Client: The target is a bacterial SRPBCC family protein, with this sequence: MTMPIRGASVMQDDMILQGPGLSWPAQFSPGNAELFSHNEIFIKAPRATVWWHLIAAGKWPQWYSNAVNVRVLNSVAGLLASGSRFRWSTFGIDVESRVHEFVPESRIGWHGDGGGLNSYHVWLLMDKGPGCHVVTQMVGKGPIARALRDLDPQAIDMSHDLWIRGLKLLSEG

The starting minibinder is: MNLEELSKEFRPDRREEIRELLEKAIKSSGSSKNSDKEFIKFKFKKIFREIREAQMEFLEKLEKK

Predicted complex (target, then binder):
């Protein structure tokens, strides 16, 4: 029996976080991660605005340096949707990703497969006062995940901070 | 200047350099030479610092827009 994620209810203003808890695929528990990042930011903009910029994966390379050649398969506009597959390069790794969780304006989670990297990346958007609180976490496993951890264990976290700062500037502008 | 035009100067594609370092790190996991491992770490951290610096400069321009 999987317990709901009770920590999210601490946000108080996000009814979506009080629903069924975030369910991690079995092999991607944060407790067993070989590569892990957790990033948070407050964005003074509605969830819908933040969400729109987030799901526009085809445009990530215009403002996030660790997203290269993003192509959403079977999409002209480059927007993510439920079940979307997309190919891109991140941290020098060519990855095919597939959207597994898709709750508009609230939650998106996707698998990534980079050959020697298997990952799950989740984003939560929550109403908070005059804006939106954003949480993003990534769990990675495999020889490439271990190599990244060994070479520079903070590189992922520091880069993902700039991803969410970019999202903030786009959304608030 | 719009985002598309501003982003044209923001293209720090360092993929090949990163791939080479990752491959070396995976292949040398059994290596006994600590100096080689430290050099790979140094180059890896340097590349990502440069990528972050370029992105921070871009974000500053975006904020001023």
């Amino acid at each position: 029996m999987t317990m709901p994620i009770r920590g999210a209810s601490v946000m108080q203003d996000d009814m979506i976080l009080q629903g069924p808890g975030l369910s991690w695929p079995a092999q991607f528990s944060p407790g067993n991660a070989e590569l892990f990042s957790h990033n948070e930011i407050f964005i003074k903009a509605p969830r819908a605005t933040v969400w729109w910029h987030l799901i526009a994966a085809g445009k990530w390379p215009q403002w996030y340096s660790n997203a290269v050649n993003v192509r959403v398969l079977n999409s002209v506009a480059g927007l993510l949707a439920s079940g979307s597959r997309f190919r891109w390069s991140t941290f020098g790794i060519d990855v095919e990703s597939r959207v597994h969780e898709f709750v508009p304006e609230s939650r998106i989670g996707w698998h990534g497969d980079g050959g020697g990297l298997n990952s799950y990346h989740v984003w939560l958007l929550m109403d908070k006062g005059p804006g939106c609180h954003v949480v993003t976490q990534m769990v990675g496993k495999g020889p490439i995940a271990r190599a990244l951890r060994d070479l520079d264990p903070q590189a992922i976290d520091m880069s993902h901070d700039l991803w969410i700062r970019g999202l903030k500037l786009l959304s608030e502008g | 200047m719009n985002l598309e035009e501003l982003s044209k100067e923001f293209r720090p594609d360092r993929r090949e350099e990163i791939r080479e370092l990752l491959e070396k790190a995976i292949k040398s996991s059994g290596s006994s030479k600590n100096s080689d491992k430290e050099f790979i770490k140094f180059k890896f951290k340097k590349i990502f610092r440069e990528i972050r610096e370029a992105q921070m400069e871009f974000l500053e321009k975006l904020e001023k827009k």

Consultant: Every structure and binding outcome here is a prediction from modelling, not a measurement.

Client: Suppose F10->W, K45->D and E63->L go into the starting design, our first template. What happens to binding?

Consultant: It would probably weaken sharply. In the binder's loop, W10 keeps the target's W63, Y64 and S65 but loses Q62. On helix 3, L63 still meets the target's L169, while D45 puts a negative charge beside the target's D152. Repulsion is a plausible cause, though this round cannot separate the mutations.

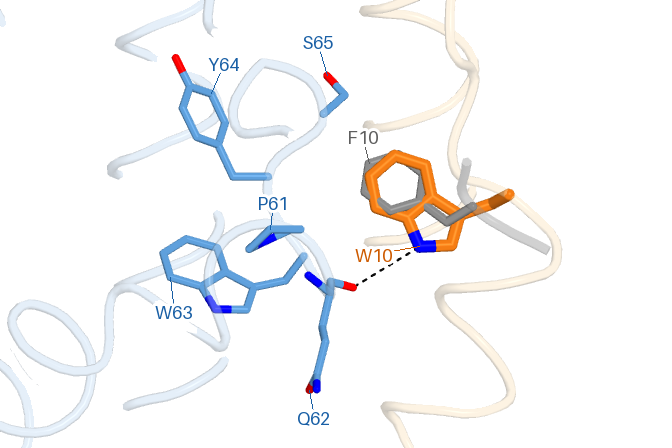
F10->W beside target residues P61 to S65, with the old side chain gray, the new one orange and the target blue. The close-ups each come from a single predicted structure, whose polar contacts are dashed; the text goes by what most predictions agree on, which may be fewer bonds.

Client: True or false: the I26->V variant is predicted to bind less tightly than the template.

Consultant: False; predicted binding is roughly equal. On helix 2, the smaller valine keeps the target's I144 and trades A147 for P143, so either branched hydrophobic side chain seems to suit this patch.

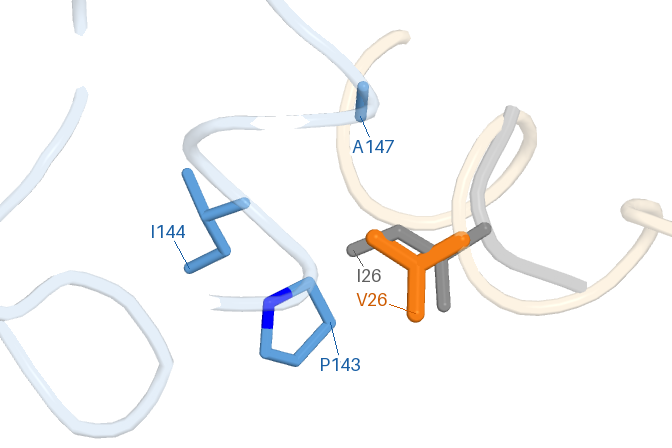
I26->V with the target's P143, I144 and A147.

Client: Is the D13->N variant predicted to bind weaker than the template, or stronger?

Consultant: Probably neither. D13, on helix 2, only grazes the target's V68, and asparagine makes no lasting contact. The charge appears to matter little this far out.

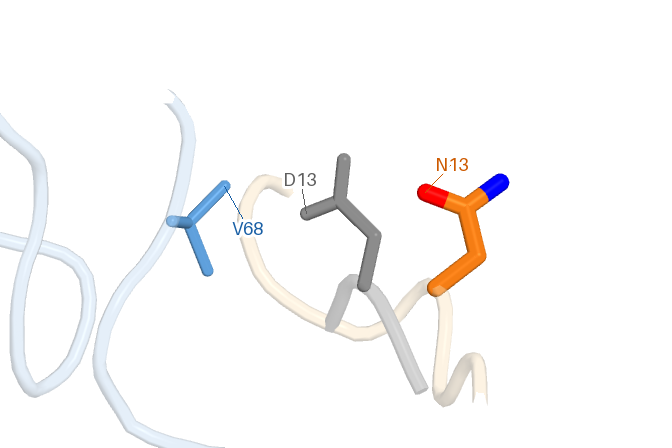
D13->N near the target's V68.

Client: If you tried E4->F, what would you anticipate?

Consultant: Essentially no change in predicted binding. On helix 1, the ring rests against the target's Q62, which glutamate only brushes. Covering a polar residue at the rim apparently adds little.

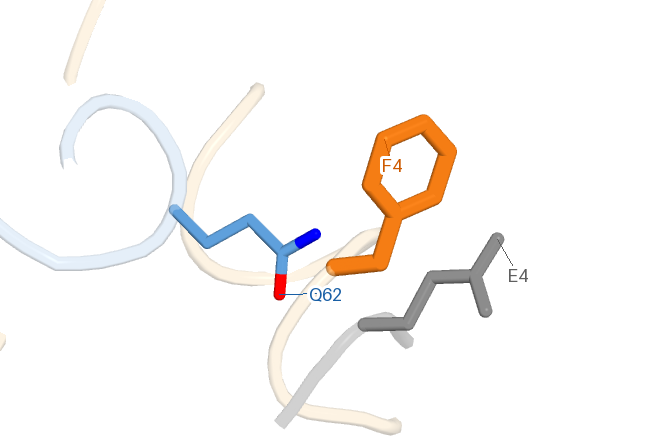
E4->F beside the target's Q62.

Client: Does the M56->A variant outperform the template?

Consultant: No, they are predicted to perform alike. Alanine gives up methionine's contact from helix 3 to the target's L162, while the binder's R11 picks up the target's P61. Either the lost contact is minor or the gain offsets it. The template is still the starting design.

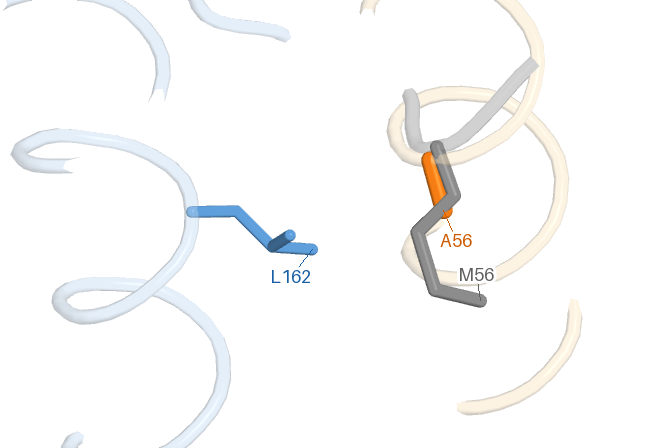
M56->A with the target's L162.

Client: Suppose we introduce S7->M, I18->M and L59->F. What happens?

Consultant: Predicted binding is much weaker. M7 loses serine's contact with the target's Q62, and M18 keeps the target's F91 and G92. On helix 3, F59 extends from the target's L169 to L162 and R165. Elsewhere, the binder's F10 leaves the target's W63, and its R19 loses a hydrogen bond to the target's G92 backbone. The larger ring may disturb the fit, but it is not tested alone.

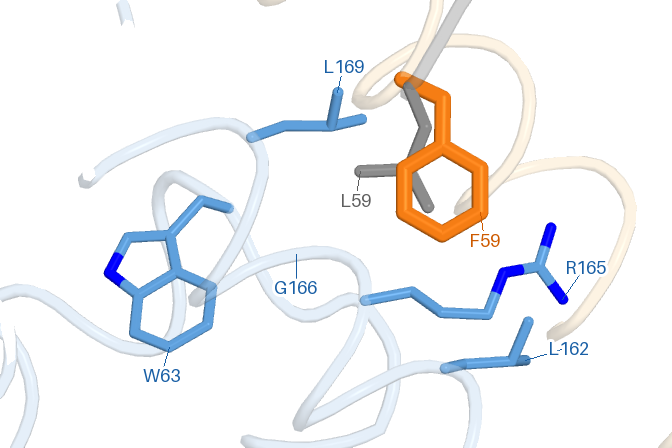
L59->F among the target's W63, L162, R165, G166 and L169.

Client: True or false: the Q55->W variant is expected to bind less tightly than the template.

Consultant: True, it is predicted to bind far less tightly. From helix 3, Q55 hydrogen-bonds to the backbone of the target's W63, S65 and L162, and to the S65 side chain. With tryptophan, no reliable bound arrangement emerges. A bulky ring presumably cannot reproduce the bonding of a slim amide that both donates and accepts.

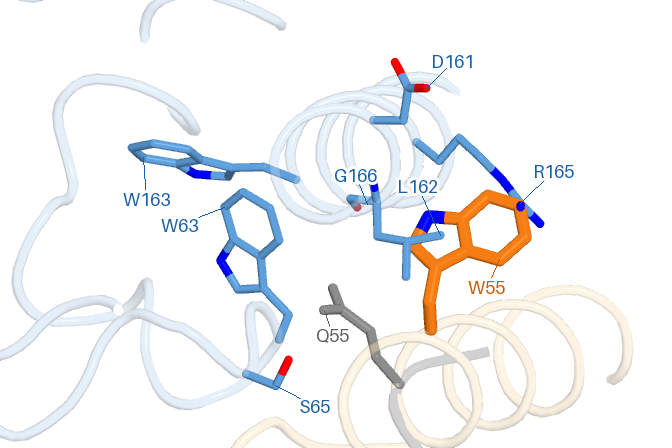
Q55->W laid onto the template's pose, near the target's W63, S65, L162 and R165.

Client: Is the Q55->Y variant expected to bind weaker than the template, or stronger?

Consultant: Much weaker, most likely, and again the model cannot place the binder with confidence. Tyrosine offers a hydroxyl, but at the far end of a rigid ring. Both rounds suggest that this site depends on glutamine's size and bonding geometry.

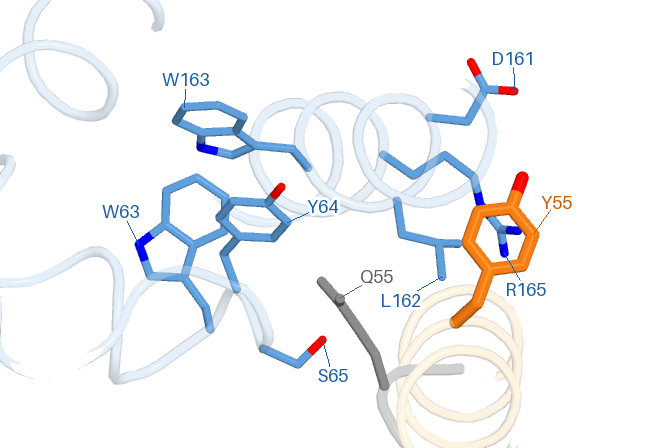
Q55->Y laid onto the template's pose, near the target's W63, Y64, S65 and L162.

Client: If you tried D13->Y, R19->F and L59->F, what would you anticipate?

Consultant: A steep predicted decline. Y13 now leans on the target's V68, but F19, on helix 2, gives up arginine's salt bridge to the target's D94 and hydrogen bond to G92. F59 again spreads toward the target's L162 and R165, while the binder's Q55 loses its packing against the target's Y64 and S65. Appearing in both poor combinations makes F59 a suspect, though not a proven cause.

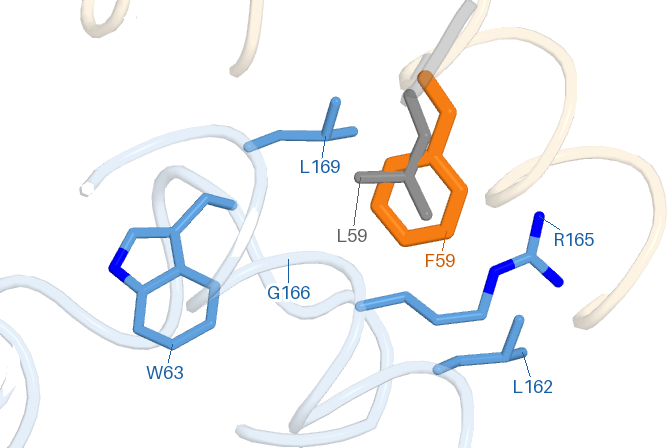
L59->F with the target's W63, L162, R165, G166 and L169.

Client: Does the variant with R15->Y, R52->V and M56->F outperform the template?

Consultant: Yes, it is predicted to, and it becomes the new template. On helix 2, position 15 moves from the target's V68, S89 and G92 to S65, N66 and F91, hydrogen-bonding to S65. On helix 3, V52 keeps the target's M158 and L162, while F56 trades L162 for the target's M1 and R165.

Tyrosine may suit a patch that is part aromatic and part polar, and valine covers hydrophobic residues without bringing a charge, but the credit belongs to the set. The binder's R19 loses its bridge to the target's D94, so that pairing looks dispensable.

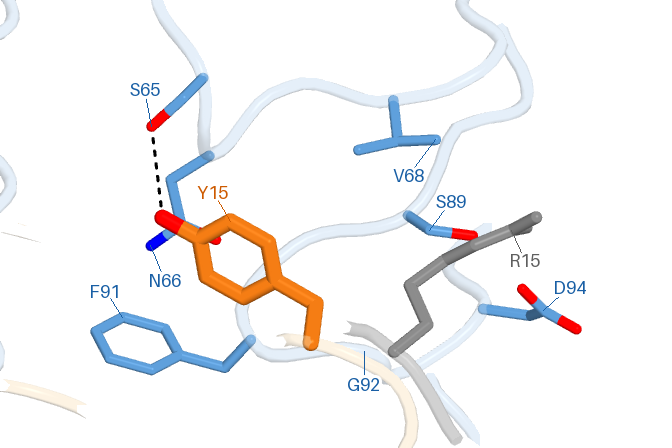
R15->Y among the target's S65, N66, V68, S89, F91 and G92.

Client: Suppose I18->Q, R19->L and L21->M go into that template. What happens?

Consultant: Binding would likely drop a long way. All three lie on helix 2. Q18 loses isoleucine's contact with the target's F91, L19 only skims the surface where arginine lies against the target's G92 and I93, and M21 loses a faint touch on the target's L151. The binder's Y15 also loses its hold on the target's S65, N66 and F91. Together they seem to loosen this helix from the F91 patch.

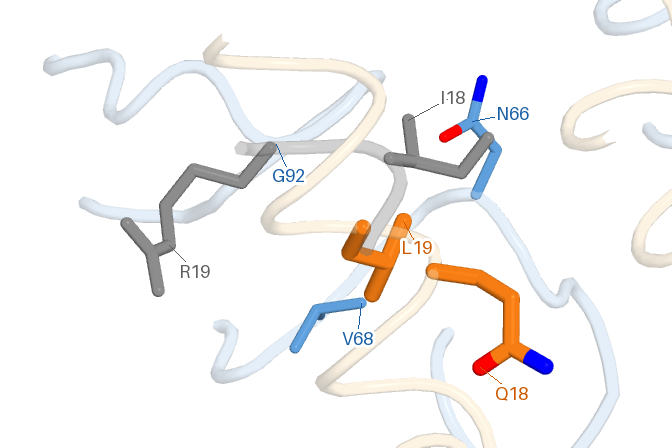
R19->L and I18->Q near the target's N66, V68 and G92, with the old binder laid onto the new pose.

Client: True or false: the variant with F10->Y, L22->W and K41->R is predicted to bind less tightly than the template.

Consultant: True, far less tightly by prediction, with no dependable pose. In the template, F10 lies along the target's W63 to S65, K41 on helix 3 meets the target's L151, and L22 on helix 2 nestles among the target's I93, A147 and L148. Tryptophan could overfill that hydrophobic niche, but the other mutations may contribute.

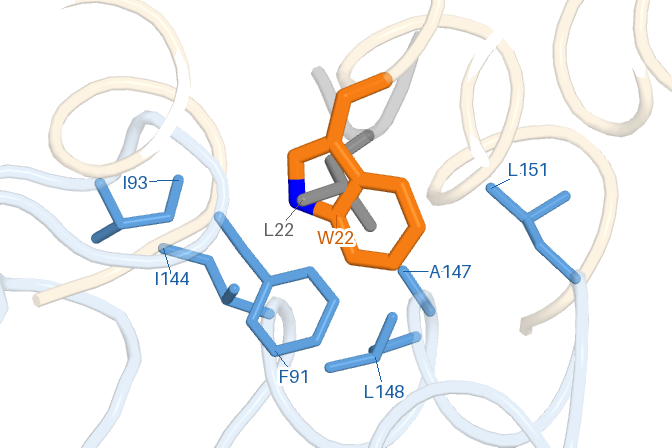
L22->W laid onto the template's pose, among the target's F91, I93, A147, L148 and L151.

Client: Is the F58->V variant predicted to bind weaker than the template, or stronger?

Consultant: Stronger, most likely, so it becomes the template. F58, on helix 3, rests on the target's W63, whereas valine has no consistent target contact. Elsewhere, the binder's N2, F10 and F56 gain the target's L169, Q62 and M158 respectively, while its Y15 loses the target's S65. Removing bulk may let the binder settle better, though the contacts do not clearly explain the gain.

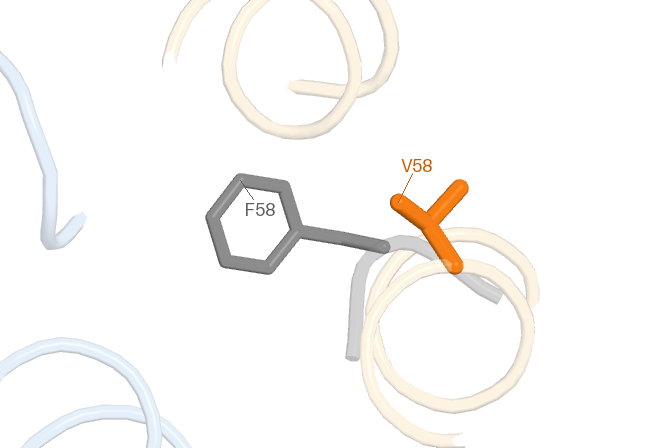
F58->V with the old binder laid onto the new pose and no target residue close enough to draw.

Client: If you tried Y15->W, K45->R and F48->Q, what would you anticipate?

Consultant: A predicted decline. W15 keeps the target's N66 and F91 and bonds to S65, while R45 keeps the target's D152 and bonds to the L151 backbone. On helix 3, Q48 bonds to the target's A155 backbone but abandons phenylalanine's contacts with F91, M158 and S159. The added hydrogen bonds may not repay that lost packing.

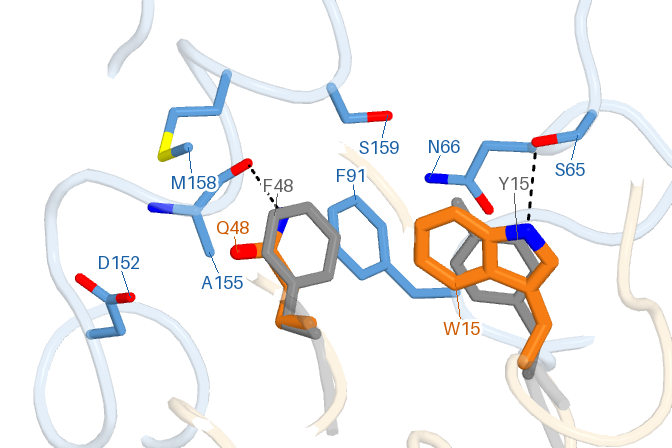
Y15->W and F48->Q with the target's S65, N66, F91, A155, M158 and S159.

Client: Does the variant with F10->R, F48->Y and R49->L outperform the template?

Consultant: No, it is predicted to underperform badly. The pose shifts, and R10 loses the target's whole Q62 to S65 stretch. On helix 3, L49 forfeits arginine's salt bridge to the target's D152, hydrogen bond to Q154 and contact with M158. Y48 bonds to the target's A155 and S159 backbone but leaves M158. Any of these losses could matter.

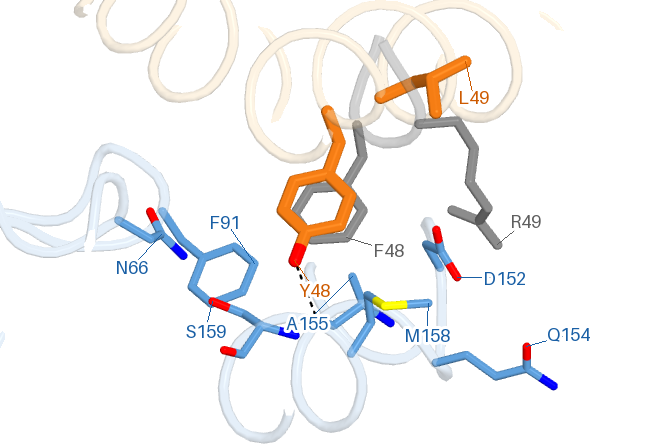
F48->Y and R49->L with the target's F91, D152, Q154, A155, M158 and S159.

Client: Suppose we introduce L6->F, Y15->S and F48->Y. What happens?

Consultant: Binding would probably weaken greatly. On helix 1, F6 extends from the target's L169 to W63 and L170, while the binder's F10 loses the target's Q62 and W63. S15 drops tyrosine's contacts with the target's N66 and F91. Y48 bonds to the target's N66 and S159 but again leaves M158. Every replacement of F48 loses that contact, though each comes with other mutations.

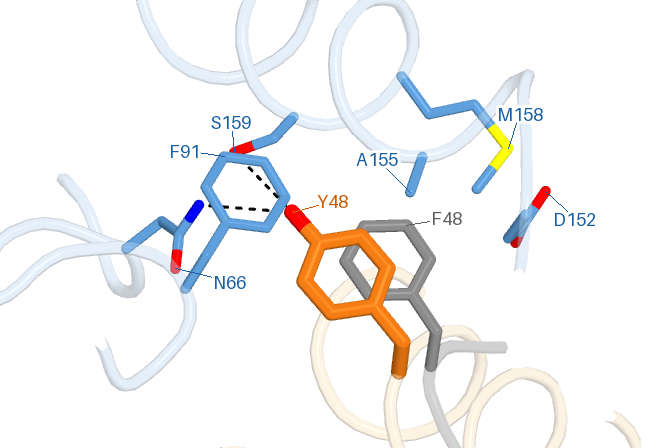
F48->Y among the target's N66, F91, A155, M158 and S159.

Client: Which design comes out best overall?

Consultant: The template carrying R15->Y, R52->V, M56->F and F58->V. It is predicted to bind better than the start, with a confidently modelled interface: MNLEELSKEFRPDRYEEIRELLEKAIKSSGSSKNSDKEFIKFKFKKIFREIVEAQFEVLEKLEKK

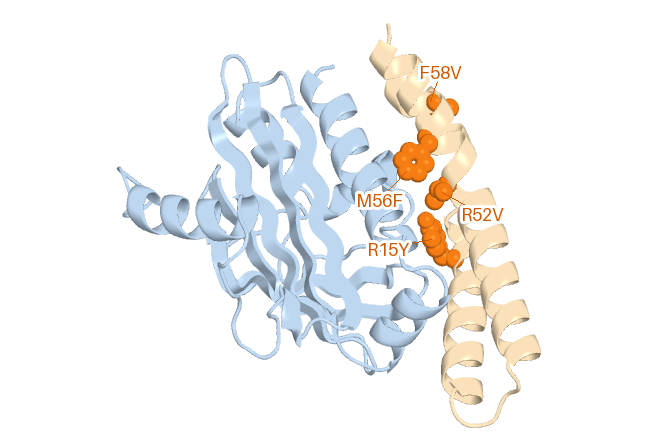
The final complex, with the target pale blue, the binder pale orange and the side chains that differ from the start as orange spheres.

Client: So what does this target want from a binder?

Consultant: The predictions favor a mostly hydrophobic face with well-placed polar anchors. The clearest is glutamine at binder position 55, bonded to the target's S65. Around the target's F91, they favor Y15, I18 and F48, with F10 along the target's Q62 to S65. Medium aliphatic side chains at 22 and 26 cover the target's I144 to L148, F44 lies on the target's L148 and L151, and V52 and F56 cover its L162. The binder's R49 pairs with the target's D152, and its E60 and E63 with the target's R165. Valine is preferred to phenylalanine at 58, while positions 4 and 13 appear tolerant.

Above all, the predictions argue against large aromatics at 55. More tentatively, since the evidence comes from combined mutations, they disfavor extra bulk at 22 or 59, a negative charge at 45, and polar replacements at 10, 18 or 48.